Our target is a KEOPS complex subunit from Methanobrevibacter.

Here is its sequence: MKIKGKIYLDYKNAESAKLVHDSLEIDNENYLQSELKENKIIYEINNEKLGTFLSTVDDLIASEIVVEKIIEHTDKEKVLYK

And here is the starting nanobody, numbered sequentially along the chain: QVQLQESGGGLVQPGGSLRLSCAASGSVSTINLMGWYRQAPGKQRELVAAISSYGSTYYADSVKGRFTISRDNAKNTVYLQMNSLKPEDTAVYYCTAFSRKYITQYWGQGTQVTVSS

Predicted starting complex, target first:
Amino acid sequence: MKIKGKIYLDYKNAESAKLVHDSLEIDNENYLQSELKENKIIYEINNEKLGTFLSTVDDLIASEIVVEKIIEHTDKEKVLYK
Amino acid sequence: QVQLQESGGGLVQPGGSLRLSCAASGSVSTINLMGWYRQAPGKQRELVAAISSYGSTYYADSVKGRFTISRDNAKNTVYLQMNSLKPEDTAVYYCTAFSRKYITQYWGQGTQVTVSS
């Protein structure tokens, strides 16, 4: 089985996109590729096993959410994750 | 897993300079991003500056050209050089760090910066 997913994210500006891209450090991961285009990041996820594909997507999205909150200002004084 | 310790805050006159430091300890090899937030009385906390493990930086528009974030990998420390300080820069400054391995954001306790005549 071959499974392919793409995720397209738009950011406010190129500085924000570059910070997110560099902070996730995914370019050296198996199953993941990223492409930075100005204010956009395109993630490509490829796998032969559905379980590994889903866990990879979950980790990517959870990480992106945390980094995005860091760069977007939050209403909360402290953000805690398990 | 990660502890952050800020230092360098204090009282300074308008136009003056301060250098904040944030030393990380614990699982420091897992840190991918460090930065500074500030919170003035009655205002929301805002990102001031951030630096990735690759050296890419981000600055809020209100501090561009006046503040510089830098890092010392050997000491696991980031610095915020604050020049041309204004009364509106008065706030508690918090160090923060992000670990992708643990998908966790860490916070320091904060250091007060006061810019007043």
């Amino acid at each position: 089985m071959k499974i392919k997913g793409k995720i397209y994210l738009d950011y406010k500006n190129a500085e924000s996109a570059k910070l997110v891209h560099d902070s996730l450090e995914i370019d050296n991961e198996n199953y993941l590729q990223s492409e930075l285009k100005e204010n956009k990041i395109i993630y490509e996820i490829n796998n032969e096993k559905l379980g590994t594909f889903l866990s990879t997507v979950d980790d990517l999205i959870a990480s992106e959410i945390v980094v995005e909150k860091i760069i977007e200002h939050t209403d909360k004084e402290k953000v805690l994750y398990k | 897993q990660v502890q952050l310790q800020e230092s360098g805050g204090g009282l300074v006159q308008p136009g003056g300079s301060l250098r904040l430091s944030c030393a990380a300890s614990g699982s420091v090899s897992t840190i991918n991003l460090m930065g500074w937030y500030r919170q003035a009385p009655g205002k929301q906390r805002e990102l001031v500056a951030a630096i990735s493990s690759y050296g890419s930086t981000y600055y809020a528009d209100s501090v561009k050209g006046r503040f510089t974030i830098s890092r010392d990998n050997a000491k696991n420390t980031v610095y915020l050089q604050m020049n041309s300080l204004k009364p509106e820069d008065t706030a508690v400054y918090y160090c923060t760090a992000f670990s992708r391995k643990y998908i966790t954001q860490y916070w320091g306790q904060g250091t007060q910066v006061t810019v007043s005549s």

Nothing here is measured in the lab; both the structures and the effects on binding are computed predictions.

## Design 1: T30→S

Let's begin in the nanobody's CDR1 with T30→S, which leaves predicted binding about the same. Neither threonine nor serine makes a lasting contact with the target from here. Elsewhere, binder L33 loses touch with target S23, and binder F98 with target S63, at no apparent cost. The starting sequence remains the running best.

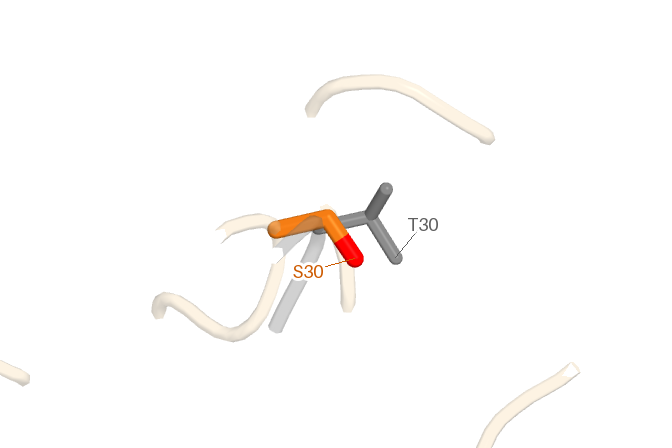
T30→S, with no target residue near enough to draw; in these close-ups the old side chain is gray, the new one orange and the target's residues blue. Only one of the repeated predictions is pictured each time, with dashes for its possible hydrogen bonds; the text goes by what most predictions agree on, which may be fewer bonds.

## Design 2: S56→R

Now to CDR2 and S56→R. Predicted binding is much weaker. The serine rests against target K18 and hydrogen-bonds to target D22, whereas the arginine variant cannot be placed reliably. You might expect arginine to pair with that aspartate, but it also brings bulk and positive charge next to a lysine, which may be the trouble. We keep serine.

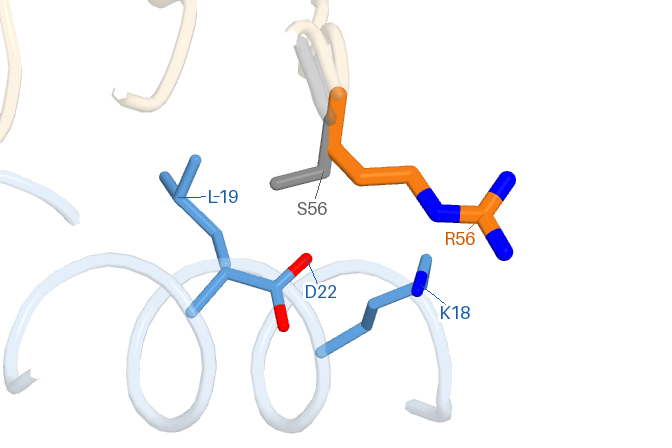
S56→R overlaid on the earlier design's pose, with target K18, L19 and D22.

## Design 3: L33→N

L33→N, in CDR1, is expected to reduce affinity sharply. The leucine lies against target L19, S23 and I70, a largely nonpolar patch, and with asparagine no dependable binding arrangement emerges. Presumably a polar amide is a poor substitute for a hydrocarbon that fits this surface. The running best is unchanged.

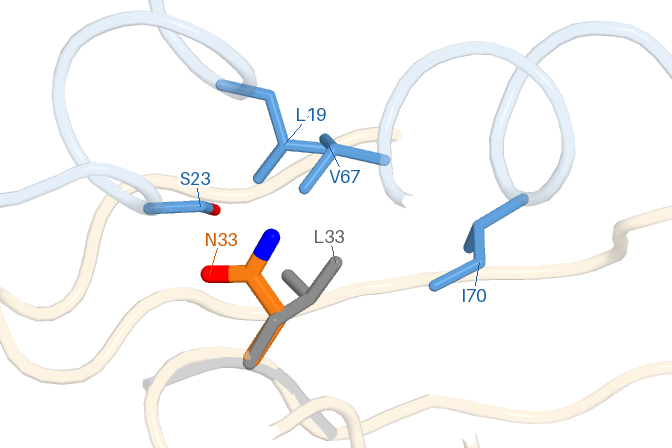
L33→N placed on the earlier design's pose, beside target L19, S23, V67 and I70.

## Design 4: T30→S, A50→V and Y54→L

Here T30→S returns, along with A50→V and Y54→L in CDR2, and predicted binding is much stronger. Binder position 30 still has no stable partner. At 50, alanine only grazes target L19, while the larger valine packs against it. At 54, tyrosine lies along target D22 and E25, and leucine retains just the D22 contact. Binder Y58 also picks up target I71.

Better nonpolar packing by valine is a plausible explanation, and T30→S made little difference alone, but we cannot separate the two CDR2 mutations. All three go forward in the new running best.

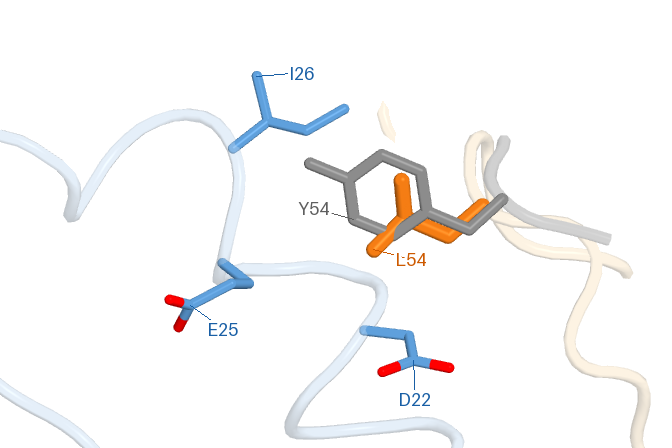
Y54→L, shown with target D22, E25 and I26.

## Design 5: I103→E

Moving to CDR3, we have I103→E, and predicted binding is weaker than for our new running best. Isoleucine sits against target A62. Glutamate gives that up and puts a negative charge close to target D59, so repulsion is a likely cause. Binder F98 also loses target S63, while binder S52 gains target S23. Isoleucine stays.

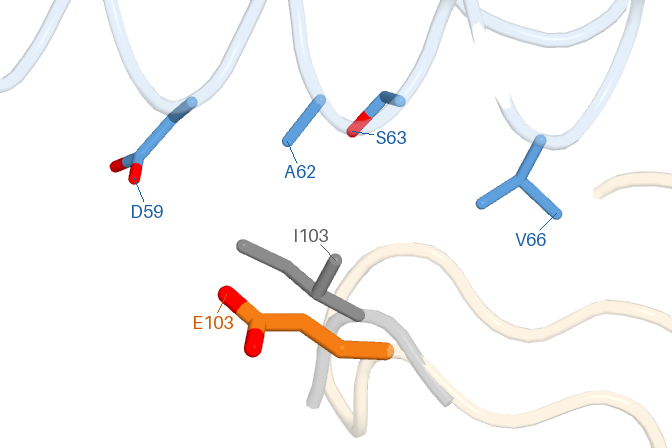
I103→E next to target D59, A62, S63 and V66.

## Design 6: Q105→R

What about Q105→R, further along CDR3? It is expected to reduce affinity. Glutamine and arginine both lean on target I70, so the contacts do not explain the difference. We carry on with glutamine.

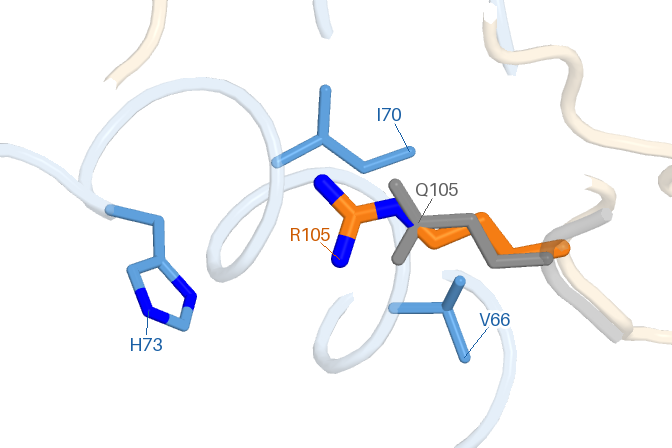
Q105→R with target V66, I70 and H73.

## Design 7: T57→I, Y59→T and F98→W

This design combines T57→I and Y59→T in CDR2 with F98→W in CDR3. Predicted binding comes out weaker. Little changes at the CDR2 sites: position 57 stays marginal, brushing target E15 but no longer L19, and position 59 keeps its hydrogen bond to target E15, which uses the binder's backbone.

Tryptophan retains phenylalanine's contacts with target S63, V66, V67 and I70 and adds L24, while binder L33 gains target V67. However, binder Y37 stops packing against target I70, and binder I103 comes off target A62. The larger ring may be displacing its neighbours, though no single mutation can take the blame. None is kept.

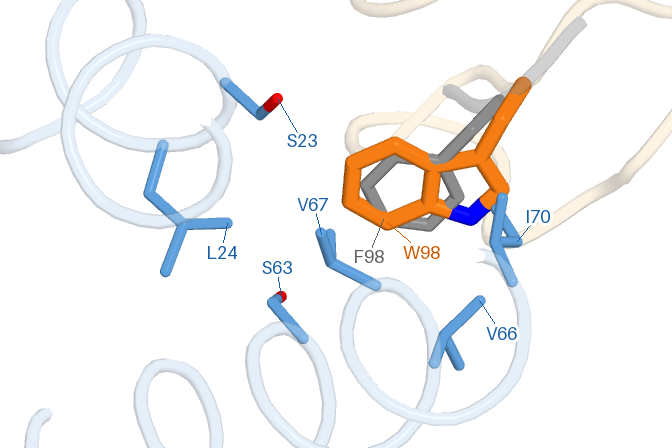
F98→W among target S23, L24, S63, V66, V67 and I70.

## Design 8: S56→K

Back in CDR2, S56→K makes predicted binding far weaker. In the running best, serine nestles against target K18 and D22 and hydrogen-bonds to the latter; with lysine, the complex has no trustworthy geometry. Arginine behaved the same way, which suggests that this spot suits a small hydroxyl better than a long, positive side chain. Serine remains.

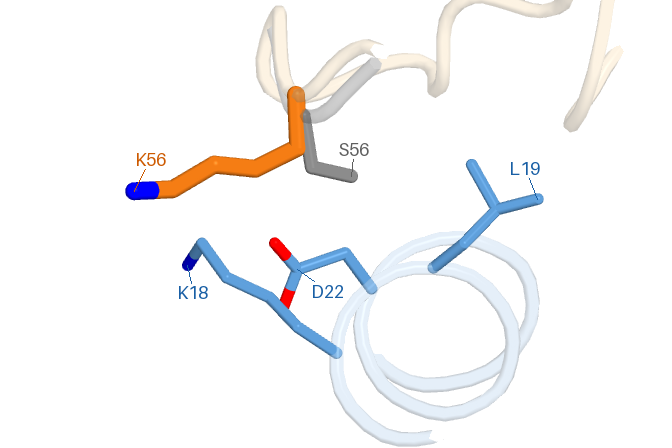
S56→K superimposed on the earlier design's pose, near target K18, L19 and D22.

## Design 9: S52→D, S56→G and R100→L

Take S52→D and S56→G in CDR2, and add R100→L in CDR3. Together they are expected to reduce affinity greatly. The new pose is too uncertain to read, so we reason from the old contacts. Binder S52 touches target D22, where an aspartate would face a like charge. Glycine removes the hydroxyl that can bond to that same target residue. And leucine cannot reproduce arginine's side-chain hydrogen bonding, at a site where binder R100 bonds to target S63 and the backbone of target L24. Any of these could matter, and all three mutations are dropped.

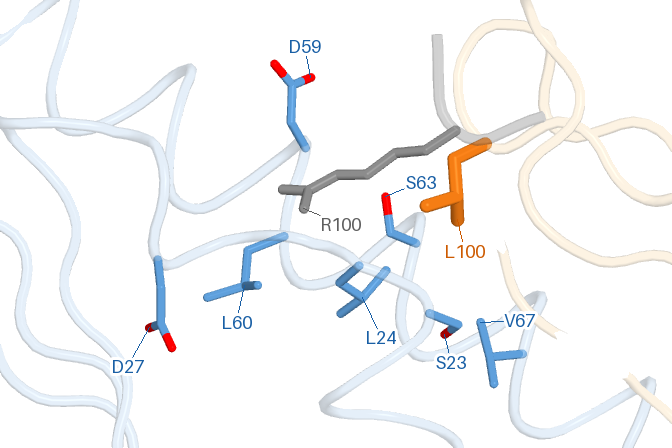
R100→L with target S23, L24, D27, D59, L60, S63 and V67.

## Design 10: S52→I, S53→T and R100→Q

With S52→I and S53→T in CDR2, plus R100→Q in CDR3, predicted binding is much weaker. Again we have no reliable placement. In the running best, S52 lies against target D22, S53 skims target I26, and R100 engages target L24 and S63. Isoleucine might crowd the aspartate, or the shorter, neutral glutamine might fail to replace arginine, but this design cannot tell us which mutation matters. The running best holds.

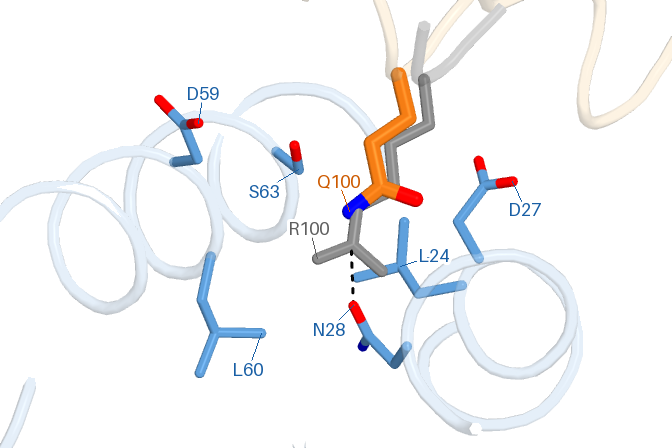
R100→Q amid target L24, D27, N28, D59, L60 and S63.

## Design 11: T57→W

Next is T57→W in CDR2, which is expected to leave affinity essentially unchanged. Threonine hardly reaches target E15 and L19, while tryptophan does settle against E15. Laying a large ring on that glutamate seems to offer little, so a new contact need not be a useful one. We stay with threonine.

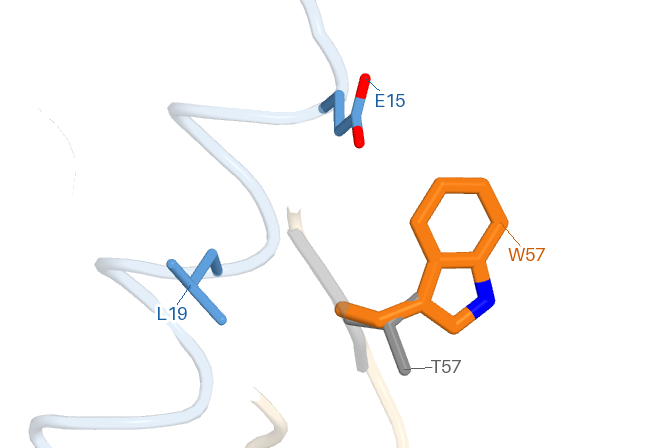
T57→W beside target E15 and L19.

## Design 12: F98→L

In CDR3, F98→L gives much weaker predicted binding. Phenylalanine spans S63, V66, V67 and I70 along a target helix. Leucine keeps the nonpolar partners but loses target S63. It appears that being hydrophobic is not enough here, and that the ring's breadth and shape count too. Phenylalanine is retained.

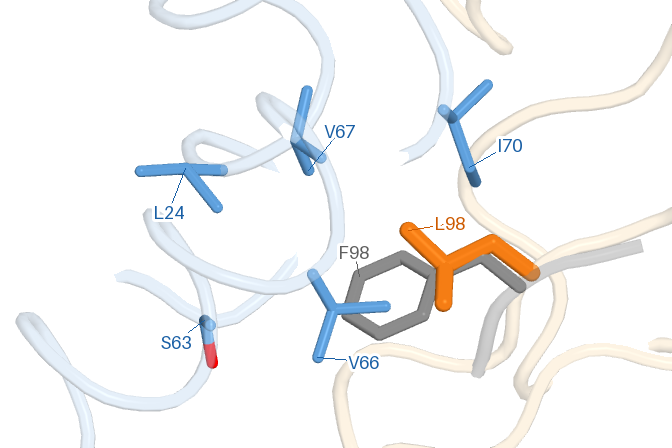
F98→L facing target L24, S63, V66, V67 and I70.

## Design 13: R100→W

Two residues along, R100→W is expected to reduce affinity by a wide margin. Tryptophan preserves the hydrogen bond to the backbone of target L24 and the packing against target L24 and S63, and it even reaches target I26, D59 and L60. What goes missing is the hydrogen bond to target S63, along with the positive charge. With target aspartates nearby, extra packing probably cannot make up for arginine's polar chemistry. Arginine stays.

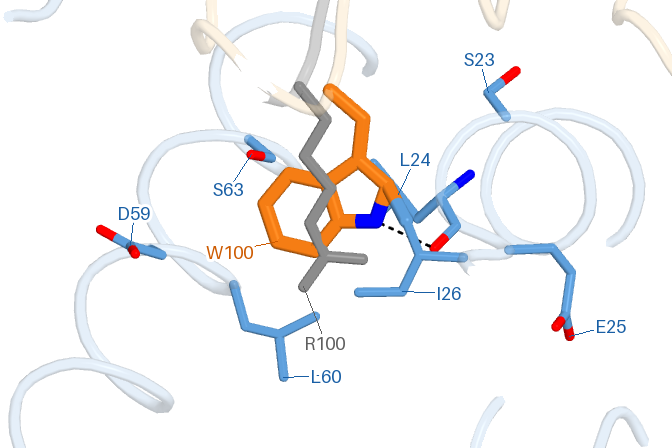
R100→W surrounded by target S23, L24, E25, I26, D59, L60 and S63.

## Design 14: Y58→I

Now consider Y58→I in CDR2. Predicted binding is stronger. Tyrosine covers target E15, S16, L19 and I71; isoleucine keeps all but S16, and binder S52 gains a contact with target S23. A compact, branched side chain may sit more comfortably against the target's leucine and isoleucine, although the contacts alone do not establish that. This becomes the running best.

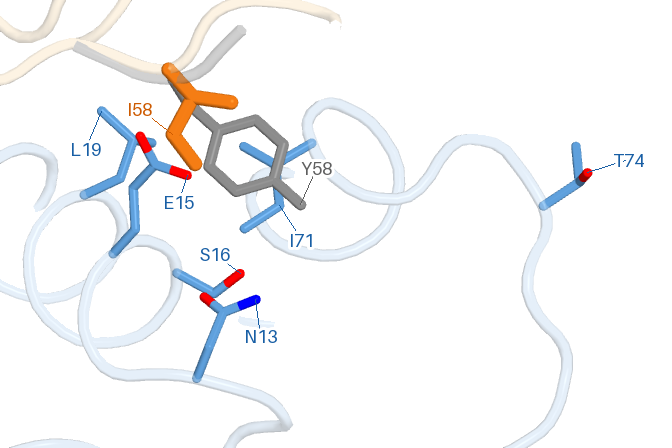
Y58→I with target N13, E15, S16, L19, I71 and T74.

## Design 15: F98→I

On that background, the CDR3 mutation F98→I is expected to reduce affinity substantially. Isoleucine holds on to target V66 and I70 but lets go of S63 and V67. The changes spread: binder N32 loses a hydrogen bond to target D27, binder R100 its salt bridge to target D59, and binder S52 its contact with target S23. New packing of binder V50 on target I70, and binder I58 on target S16, does not compensate. As with leucine, a smaller side chain seems to underfill the site, and we keep phenylalanine.

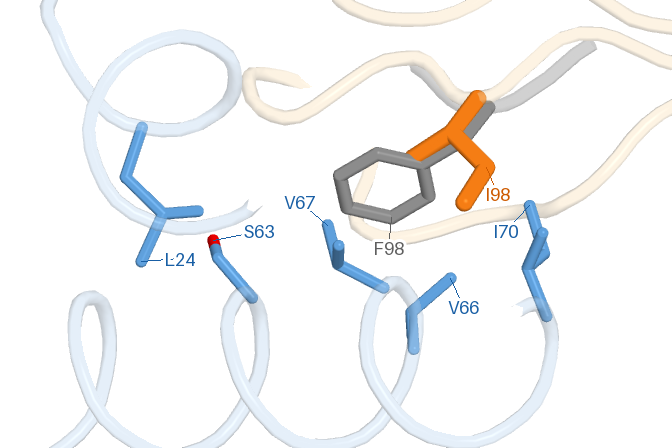
F98→I alongside target L24, S63, V66, V67 and I70.

## Design 16: L33→F, T57→Y and Y59→R

Here L33→F in CDR1 comes with T57→Y and Y59→R in CDR2, and predicted binding is far weaker. Phenylalanine keeps leucine's contact with target I70 but loses target L19. Binder position 57 still only brushes target E15 and L19, and position 59 has no persistent contact before or after.

Over in CDR3, I103 gains target S63, but R100 loses its packing against target D27 and its hydrogen bonds to target N28 and the L24 backbone. Perhaps the larger ring at 33 shifts how the nanobody sits, though that mutation is not tested alone. None of the three is carried forward.

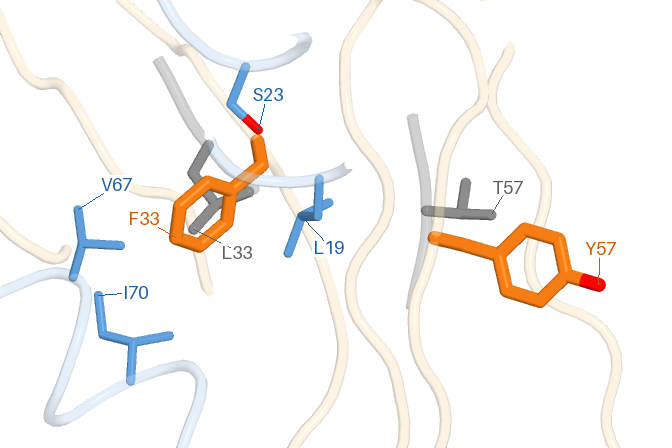
L33→F and T57→Y, with target L19, S23, V67 and I70.

## Design 17: S53→V

S53→V, in CDR2, is expected to enhance affinity. Serine makes only glancing contact with target D22 and I26, whereas valine packs against I26. The likely benefit is that a hydrophobic target side chain now has a hydrophobic partner. The similarly shaped threonine appeared here only with two other mutations, so it offers no clean comparison. Valine joins the running best.

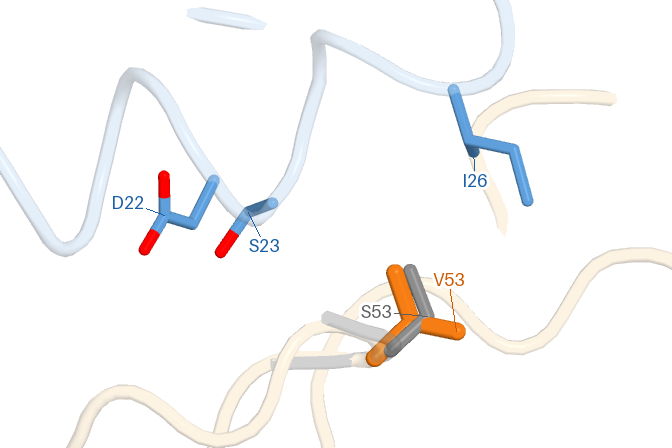
S53→V near target D22, S23 and I26.

## Design 18: R100→Y

With R100→Y in CDR3, predicted binding is much weaker. Tyrosine lies against target L24, D27, N28, D59 and S63 and keeps a hydrogen bond to N28, while binder I103 gains target D59. But arginine's salt bridge to target D59 is gone, as are its hydrogen bonds to target S63 and the L24 backbone. As with tryptophan, an aromatic ring seems unable to replace a charged, flexible hydrogen-bond donor. The mutation is not kept.

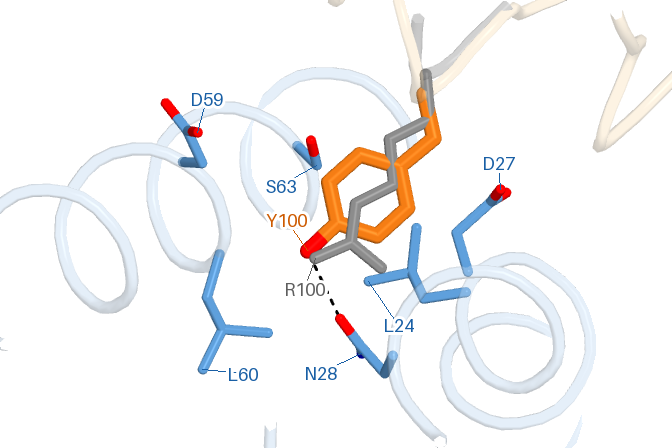
R100→Y among target L24, D27, N28, D59, L60 and S63.

## What this target wants

The best design overall is design 17, which carries T30→S, A50→V, S53→V, Y54→L and Y58→I. Its predicted binding is much stronger than the starting nanobody's, and its interface is modelled with confidence.

Here is its sequence: QVQLQESGGGLVQPGGSLRLSCAASGSVSSINLMGWYRQAPGKQRELVAVISVLGSTIYADSVKGRFTISRDNAKNTVYLQMNSLKPEDTAVYYCTAFSRKYITQYWGQGTQVTVSS

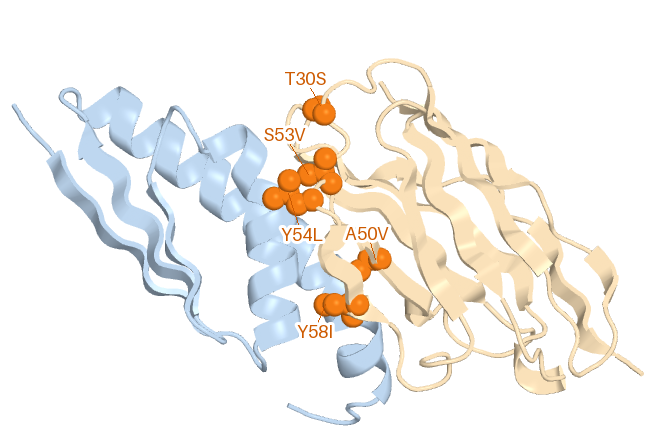
The whole final complex, with the target in pale blue, the binder in pale orange and side chains that differ from the start as orange spheres.

So what do the predictions favor? First, moderately sized aliphatic side chains on the target's nonpolar helical surfaces: binder L33, V50 and I58 around target L19, and binder V53 on target I26. Every predicted gain involves CDR2, although only Y58→I and S53→V are shown to help on their own. Framework Y37 and L47 extend the interface over target I70 and I71.

Second, they favor two CDR3 anchors. Position 98 prefers phenylalanine across target S63, V66, V67 and I70. Position 100 prefers arginine, which forms a salt bridge with target D59 and hydrogen-bonds to target N28, S63 and the L24 backbone. Third, they favor keeping small serines by target D22, at binder position 56 and, on less direct evidence, 52.

As for what to avoid, the predictions argue against long positive side chains at binder position 56, asparagine at 33, glutamate at 103, arginine at 105, smaller aliphatic residues at 98 and aromatic rings at 100. Single changes at 30 and 57 make little difference. The favored binder keeps its anchors and polar contacts, and refines the nonpolar fit around them.